# Interface changes in a minibinder against a Maf-like protein

Target, a Maf-like protein from candidate phyla bacteria: MKIVVCGSMTNFLKMLKLKKELGTLGHKVILPNPDTDDQLKEIAANKYVDTHQIKIKYDYIRKHYNHIVEADCVLIANYDKNRTKNYVGGNSFLEMGFAYSMNKPIFLLNPIPEIDFYYHEMVAMQPIILNGDLKLLESLSKPYTKPLTTTTKSIFTQP

Starting binder, 90 residues: NARAERIRERREFLRDMLGADALERVIARAKEALGGDDDDDDDDDDVLEEALSAVALFVVRRYAGGDDSGEFEFVIRDKNGEQVVFRLRL

Folding the sequences together gives this model.
Amino acid sequence: MKIVVCGSMTNFLKMLKLKKELGTLGHKVILPNPDTDDQLKEIAANKYVDTHQIKIKYDYIRKHYNHIVEADCVLIANYDKNRTKNYVGGNSFLEMGFAYSMNKPIFLLNPIPEIDFYYHEMVAMQPIILNGDLKLLESLSKPYTKPLTTTTKSIFTQP
Amino acid sequence: NARAERIRERREFLRDMLGADALERVIARAKEALGGDDDDDDDDDDVLEEALSAVALFVVRRYAGGDDSGEFEFVIRDKNGEQVVFRLRL
Repeated sequence: MKIVVCGSMTNFLKMLKLKKELGTLGHKVILPNPDTDDQLKEIAANKYVDTHQIKIKYDYIRKHYNHIVEADCVLIANYDKNRTKNYVGGNSFLEMGFAYSMNKPIFLLNPIPEIDFYYHEMVAMQPIILNGDLKLLESLSKPYTKPLTTTTKSIFTQP
Repeated sequence: NARAERIRERREFLRDMLGADALERVIARAKEALGGDDDDDDDDDDVLEEALSAVALFVVRRYAGGDDSGEFEFVIRDKNGEQVVFRLRL
């Protein structure tokens, strides 16, 4: 399946590891891409700083939206950030909203963070929590293989 | 200790991406090329951090560019300017 992975760029190396793991499971993964080699060097040196000026210059919101349009689902890589467990930043929250509006599944790598401003909105979008179990994606993607023509009942007709 | 933490993070990342055997080969060759002796002390960190950063940048470029499998070469220069070539599989 095609998976758009969303997360803070401060965790880009972790998202690269996640992309490798998902690829071994047969998924095609789209990550937030740096636009320049200088950004790649900063990421490799763990010095990358995401700013609103970079978001405007490279139109990251539109780029992420377009990735989601072409994808089957969104996976929010909500790693810890600073003092916040399972952090979901503003960009990731927007991308949950994009996926929701497109009727595409929303997965969270970790449980929903208790962030007062948008906790209930995240719950209301009914994301699927993996708790690090990436094989759940494979299980849940069975409808994508043959959702309309499969007699899904035929593979599960055994009582 | 910020440096020690960065070294630990890069080692962990590279172990996950390359495997433990390839990572240890990279570390061993880097220590040899830079004139380090066998040393289980963590304090010769400038040289190690530079080597790990070079390898990390190589891996990031390959995965960010969509070329995330295969056999690749990269080069470290030793203290004499001689090239030490590594071959890695991602």

The site is mostly helical. The target offers a nonpolar patch of Phe12, Leu13, Leu16, Leu40, Ala44 and Ala45, accompanied by Lys17, Lys19, Lys20, Asp37, Lys41 and Asn46. The binder meets it with helix 1, which carries Phe13 and Met17, and helix 3, which carries Leu57, Val60 and Tyr63.

All structures and binding effects described here are computed, not measured. Each trial alters the template, meaning the best design so far, and is compared with it.

Trial 1. Should the binder carry Met17 to Gln and Leu57 to Met, its predicted affinity falls. In the template, Met17 lies against target Leu16, Lys17 and Lys20, and Leu57 against target Leu40, Lys41 and Ala44. The variant has no reliable pose, so its contacts are unknown. Either the polar amide or the loss of leucine's branched shape could loosen the packing. Neither change is kept.

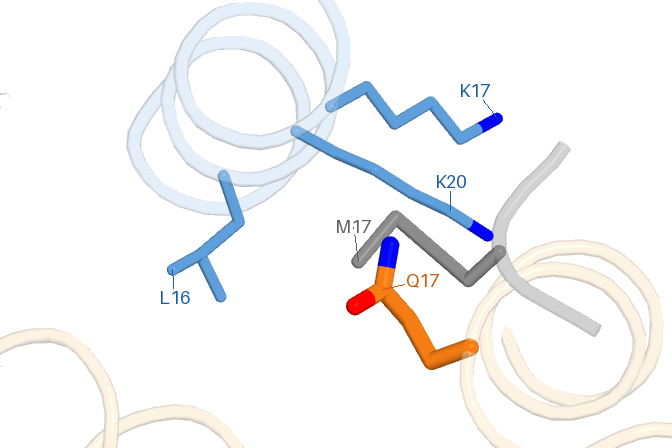
Binder Met17 to Gln, with the old side chain gray, the new one orange, and target Leu16, Lys17 and Lys20 blue. In every panel, a dashed line is a polar contact in that particular model; the discussion ignores those that don't recur across predictions.

Trial 2. When Tyr63 to Met is modeled, the complex is stabilized. This helix 3 position keeps its packing against target Leu16 and Lys20 and its backbone hydrogen bond to Lys19, and now packs against Lys19 too. Flexible methionine probably follows the hydrocarbon stems of the lysines better than a rigid ring does. Binder Asp16 and Met17 lose their backbone hydrogen bonds to target Lys20, apparently an affordable cost. Met63 enters the template.

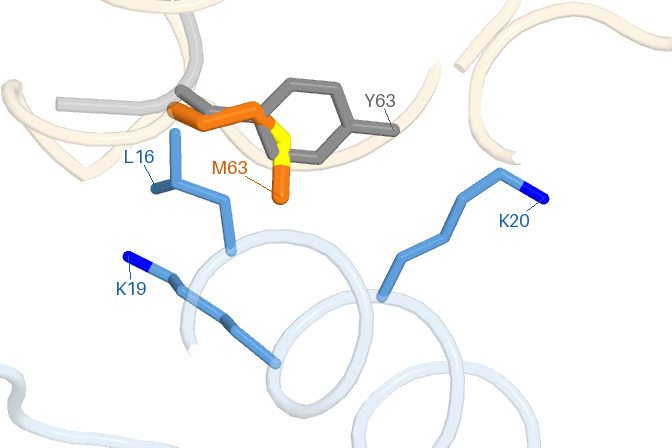
Binder Tyr63 to Met, beside target Leu16, Lys19 and Lys20.

Trial 3. With Phe13 to Lys in place, the binder is predicted to bind far worse. Phe13 rests on target Leu13 and Leu16, and without it the binder cannot be placed with confidence. The likely reason is that a charged group replaces a broad nonpolar face, next to leucines that cannot compensate the charge. Phe13 stays.

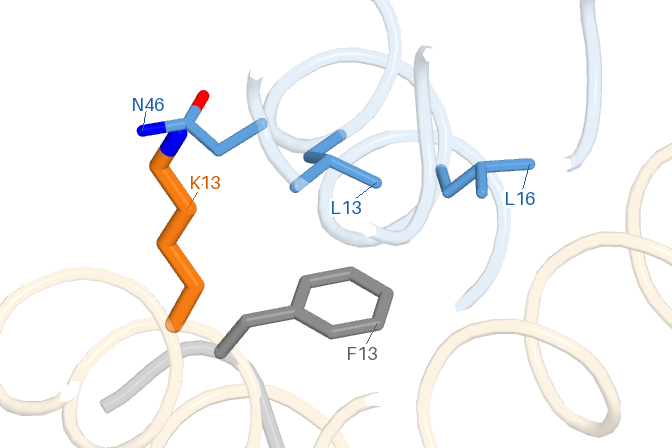
Binder Phe13 to Lys, overlaid on the template pose, with target Leu13, Leu16 and Asn46.

Trial 4. The binder bearing Glu9 to Ala and Gly66 to Arg falls far short of the template in predicted binding. No dependable complex emerges. Alanine cannot make the hydrogen bond from Glu9, in helix 1, to target Asn46. Gly66 only grazes target Lys19, and arginine there could restrict the loop or repel that lysine. The effects cannot be separated, and both changes are dropped.

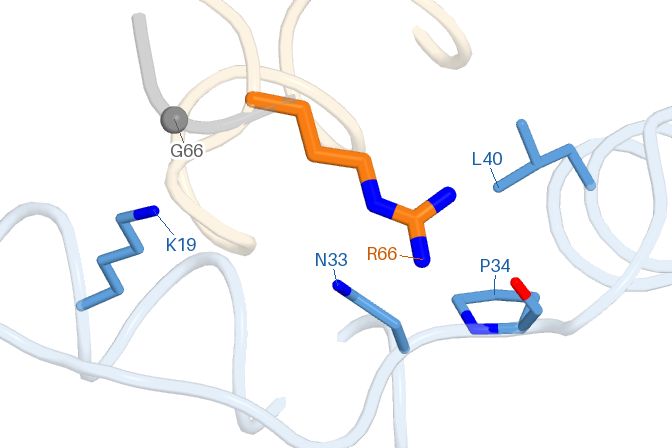
Binder Gly66 to Arg, overlaid on the template pose, with target Lys19, Asn33, Pro34 and Leu40.

Trial 5. Should the binder carry Phe13 to Tyr and Arg61 to Pro, its computed affinity drops sharply. The pose is uncertain, but both changes are suspect. Tyrosine brings a hydroxyl toward the target's leucines, while proline removes the salt bridge to target Asp37 and may distort helix 3. The template stands.

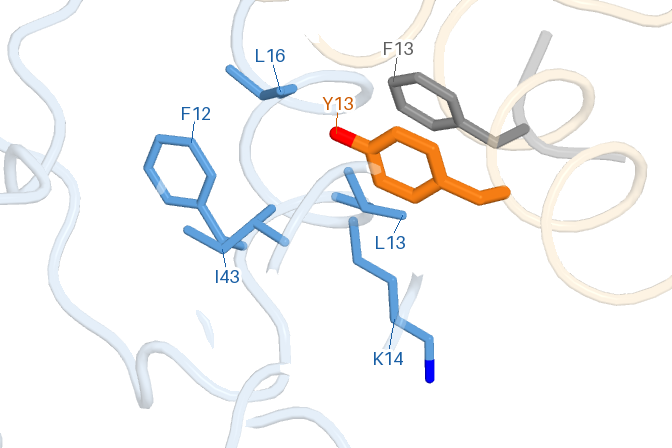
Binder Phe13 to Tyr, overlaid on the template pose, with target Phe12, Leu13, Leu16 and Ile43.

Trial 6. When Arg61 to Lys and Ala64 to Lys are modeled, the complex is strongly destabilized. Its geometry is left unresolved. Ala64, in helix 3, touches target Phe12, so lysine there probably puts charge on a nonpolar surface. Lys61 stays positive but may pair with target Asp37 less well than the longer, forked arginine. Both are discarded.

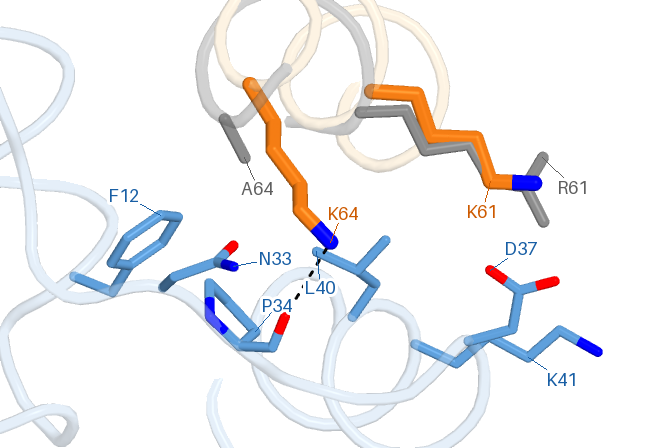
Binder Arg61 to Lys and Ala64 to Lys, near target Phe12, Pro34, Asp37, Leu40 and Lys41.

Trial 7. With Arg10 to His in place, the binder is expected to bind worse. From helix 1, Arg10 hydrogen bonds to the backbone of target Ala44 and Ala45 and lies along both, as well as Asn46. Histidine retains only the bond to Ala44 and the packing on Ala45. Its short, polar ring seems to cover this helix end less well, so the change is not adopted.

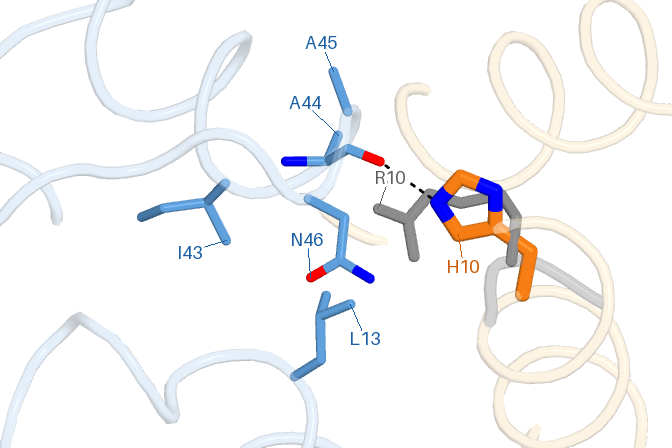
Binder Arg10 to His, beside target Ala44, Ala45 and Asn46.

Trial 8. The binder bearing Phe13 to Leu and Ala56 to Leu is predicted to underperform the template by a wide margin. There is no trustworthy pose to inspect. Leucine at 13 remains nonpolar but offers the target's leucines less surface. Ala56, in helix 3, just brushes target Ala44, and a bulkier residue may not fit there. Neither is carried forward.

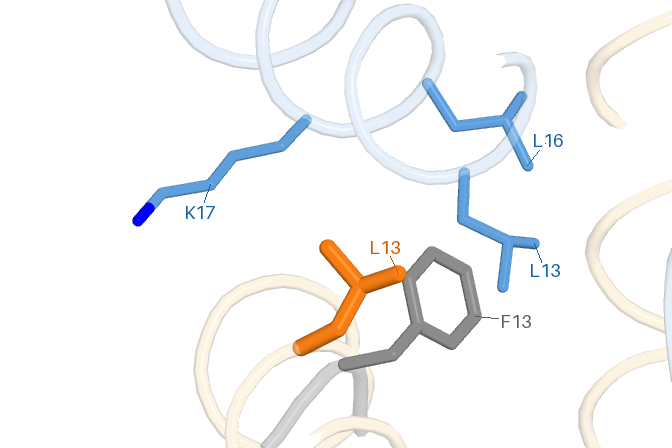
Binder Phe13 to Leu, with target Leu13, Leu16 and Lys17.

Trial 9. Should the binder carry Asp16 to Gln and Asp68 to Glu, its expected affinity falls. Neutral glutamine gives up the salt bridge to target Lys17, while glutamate lengthens a loop residue that leans on target Lys19. The lost charge pair is a plausible cause, though two changes and an uncertain pose leave that open. The template keeps both aspartates.

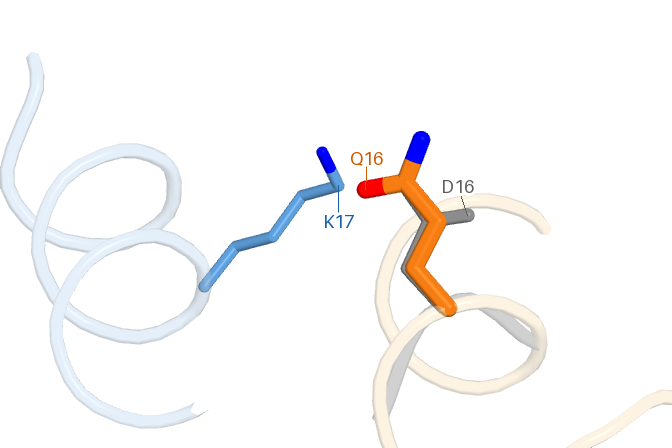
Binder Asp16 to Gln, next to target Lys17.

Trial 10. When Phe13 to Met is modeled, the complex is greatly destabilized. The binder no longer settles convincingly on the target. Since methionine is nonpolar and is the only change, hydrophobicity alone appears insufficient here: target Leu13 and Leu16 probably need the flat, rigid face of the ring. Phe13 is retained.

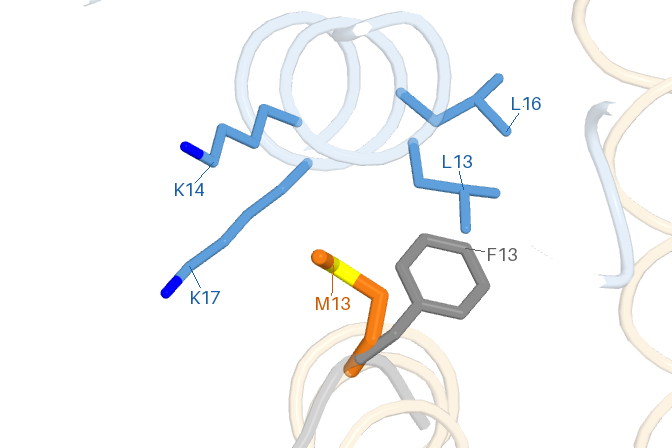
Binder Phe13 to Met, with target Leu13, Lys14, Leu16 and Lys17.

Trial 11. With Asp16 to Ile and Met63 to His in place, predicted binding is weaker. Ile16 still touches target Lys17 but forms no salt bridge. His63 keeps target Leu16 and Lys19, hydrogen bonds to the latter, and trades Lys20 for Phe12 and Leu31. Elsewhere, binder Phe13 gains target Lys17, binder Val60 loses target Ala44, and binder Ala64 shifts from target Phe12 to Leu40. The new contacts apparently fail to offset a lost charge pair and a more polar residue at 63. Both changes are dropped.

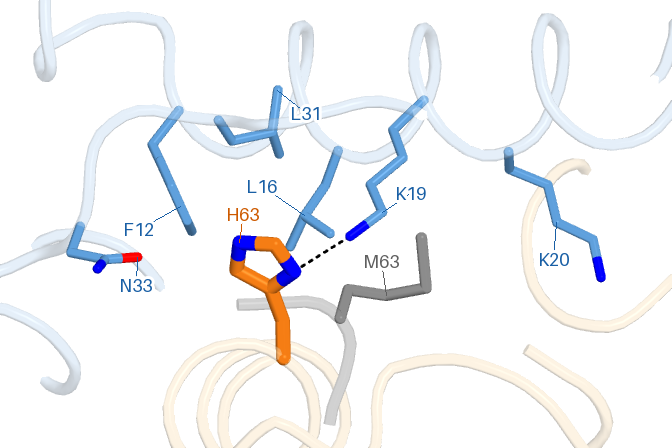
Binder Met63 to His, among target Phe12, Leu16, Lys19, Lys20 and Leu31.

Trial 12. The binder bearing Leu57 to Phe and Arg61 to Met trails far behind the template in computed binding. Its placement is unreliable. A phenyl ring may be too large for the space Leu57 fills against target Leu40, Lys41 and Ala44. Met61 removes a positive charge near target Lys41, but also the salt bridge to Asp37. The template is unchanged.

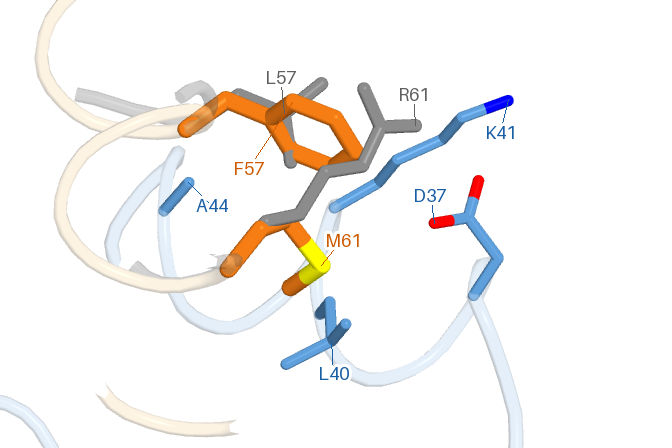
Binder Leu57 to Phe and Arg61 to Met, overlaid on the template pose, with target Asp37, Leu40, Lys41 and Ala44.

Trial 13. Should the binder carry Arg10 to Leu and Leu88 to Val, its predicted affinity rises. Leu10 packs against target Ala45 and Asn46 but loses arginine's hydrogen bonds and its contact with Ala44, so the contacts do not explain the gain. Leucine may be cheaper to bury than arginine or histidine. Position 88, in strand 2, makes no lasting target contact before or after, but could act through the fold. Both changes join the template.

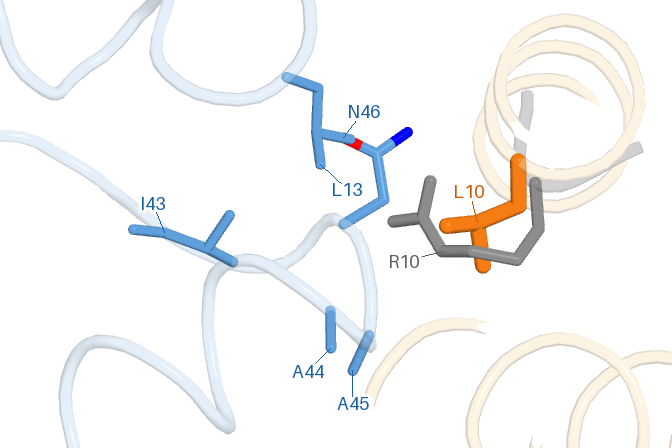
Binder Arg10 to Leu, beside target Ala44, Ala45 and Asn46.

Trial 14. When Phe13 to Trp and Asp16 to Glu are modeled, the complex is severely destabilized. No clear binding mode remains. Both changes preserve chemical class while adding size: the indole may crowd target Leu13 and Leu16, and the longer acid may align poorly with target Lys17. Neither is kept.

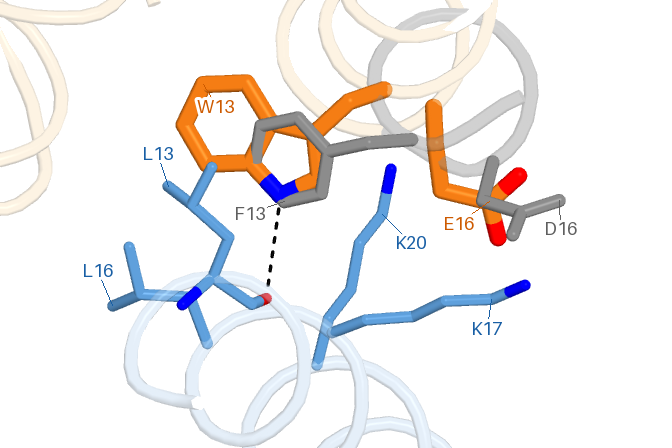
Binder Phe13 to Trp and Asp16 to Glu, with target Leu13, Leu16, Lys17 and Lys20.

Trial 15. With Leu10 to Ser and Val60 to Leu in place, the binder is expected to bind much worse. The new contacts cannot be assigned. Serine has little surface to offer target Ala45 and Asn46, and leucine may overfill the spot where Val60 meets target Leu16 and Leu40. Leu10 and Val60 remain.

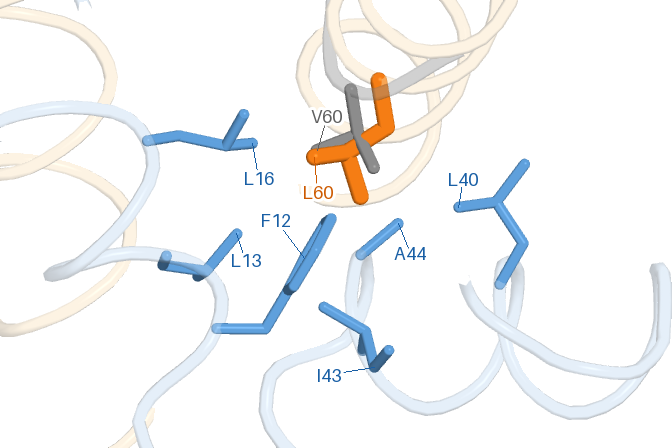
Binder Val60 to Leu, among target Phe12, Leu16, Leu40 and Ala44.

Trial 16. The binder bearing Phe13 to Leu and Met17 to Tyr greatly underperforms the template in modeled binding. As in trial 8, a variant with leucine at 13 lacks a credible pose. This points to the missing ring without isolating it, since tyrosine may also fit poorly where Met17 runs along target Lys17 and Lys20. Both are set aside.

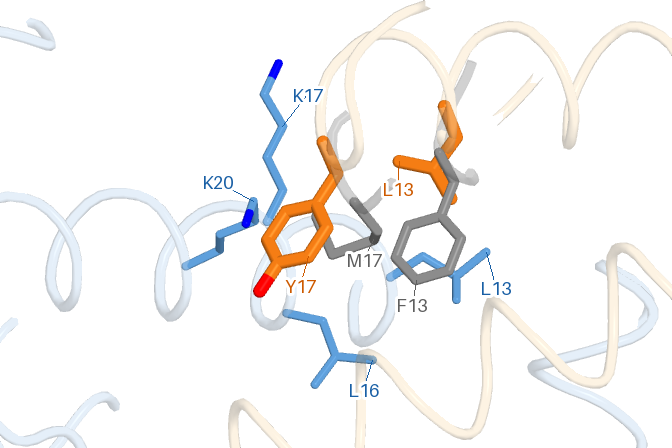
Binder Phe13 to Leu and Met17 to Tyr, overlaid on the template pose, with target Leu13, Leu16, Lys17 and Lys20.

Trial 17. Should the binder carry Arg61 to Met and Asp68 to Leu, its predicted affinity falls steeply. The pose is again in doubt. Each change removes a charge next to an opposite one on the target, Asp37 and Lys19 respectively, and such pairs may help orient the binder. The template keeps Arg61 and Asp68.

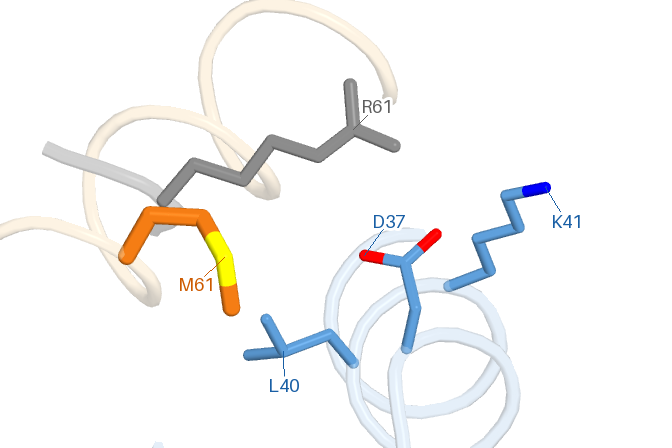
Binder Arg61 to Met, overlaid on the template pose, with target Asp37, Leu40 and Lys41.

Trial 18. When Ala56 to Ser and Ala64 to Met are modeled, the complex is stabilized. Where Ala56 simply rests against target Ala44, serine hydrogen bonds to its backbone with little added bulk. Met64 keeps the contact with target Phe12 and extends to Pro34 and Leu40, probably filling nonpolar space without the charge that lysine brings in trial 6. Either change or both may be responsible, and both are kept.

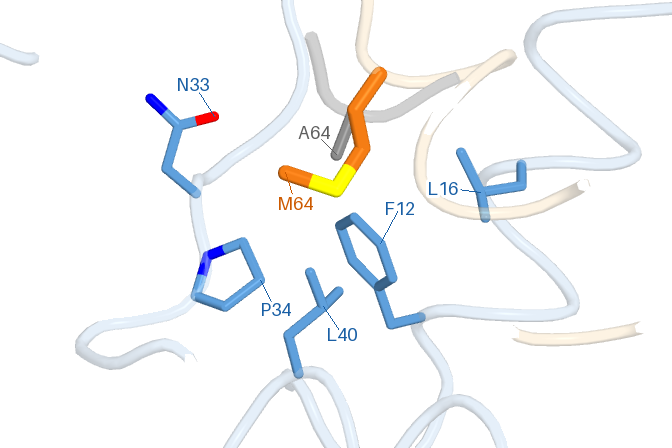
Binder Ala64 to Met, with target Phe12, Pro34 and Leu40.

The best design overall combines Arg10 to Leu, Ala56 to Ser, Tyr63 to Met, Ala64 to Met and Leu88 to Val. It is predicted to bind far better than the starting binder, and its interface is modeled with confidence.

Final binder: NARAERIRELREFLRDMLGADALERVIARAKEALGGDDDDDDDDDDVLEEALSAVSLFVVRRMMGGDDSGEFEFVIRDKNGEQVVFRVRL

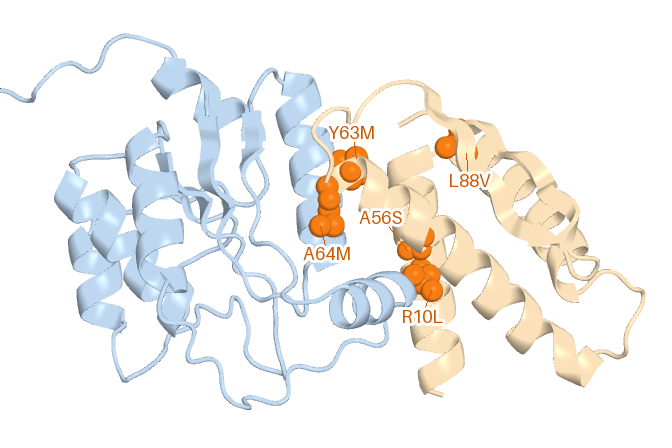
The final complex, with the target pale blue, the binder pale orange, and side chains that differ from the start as orange spheres.

For this target, the predictions favor a closely fitted nonpolar center. Binder Phe13, against target Leu13 and Leu16, has the clearest support: lysine or methionine alone is very costly, and every variant with leucine, tyrosine or tryptophan also does far worse. Methionine is preferred to tyrosine at 63. Met17, Leu57 and Val60 are best left alone, while Leu10, Met64 and a small hydrogen bond donor at 56 look useful, though the evidence for all of these comes from paired changes.

Around that center, the predictions favor keeping the polar pairings, again judged from paired changes: binder Glu9 with target Asn46, binder Asp16 with target Lys17, binder Arg61 with target Asp37, and binder Asp68 with target Lys19. They argue against removing these charges, placing lysine on the nonpolar patch, putting proline in helix 3, or adding large side chains at 56, 57 and 60.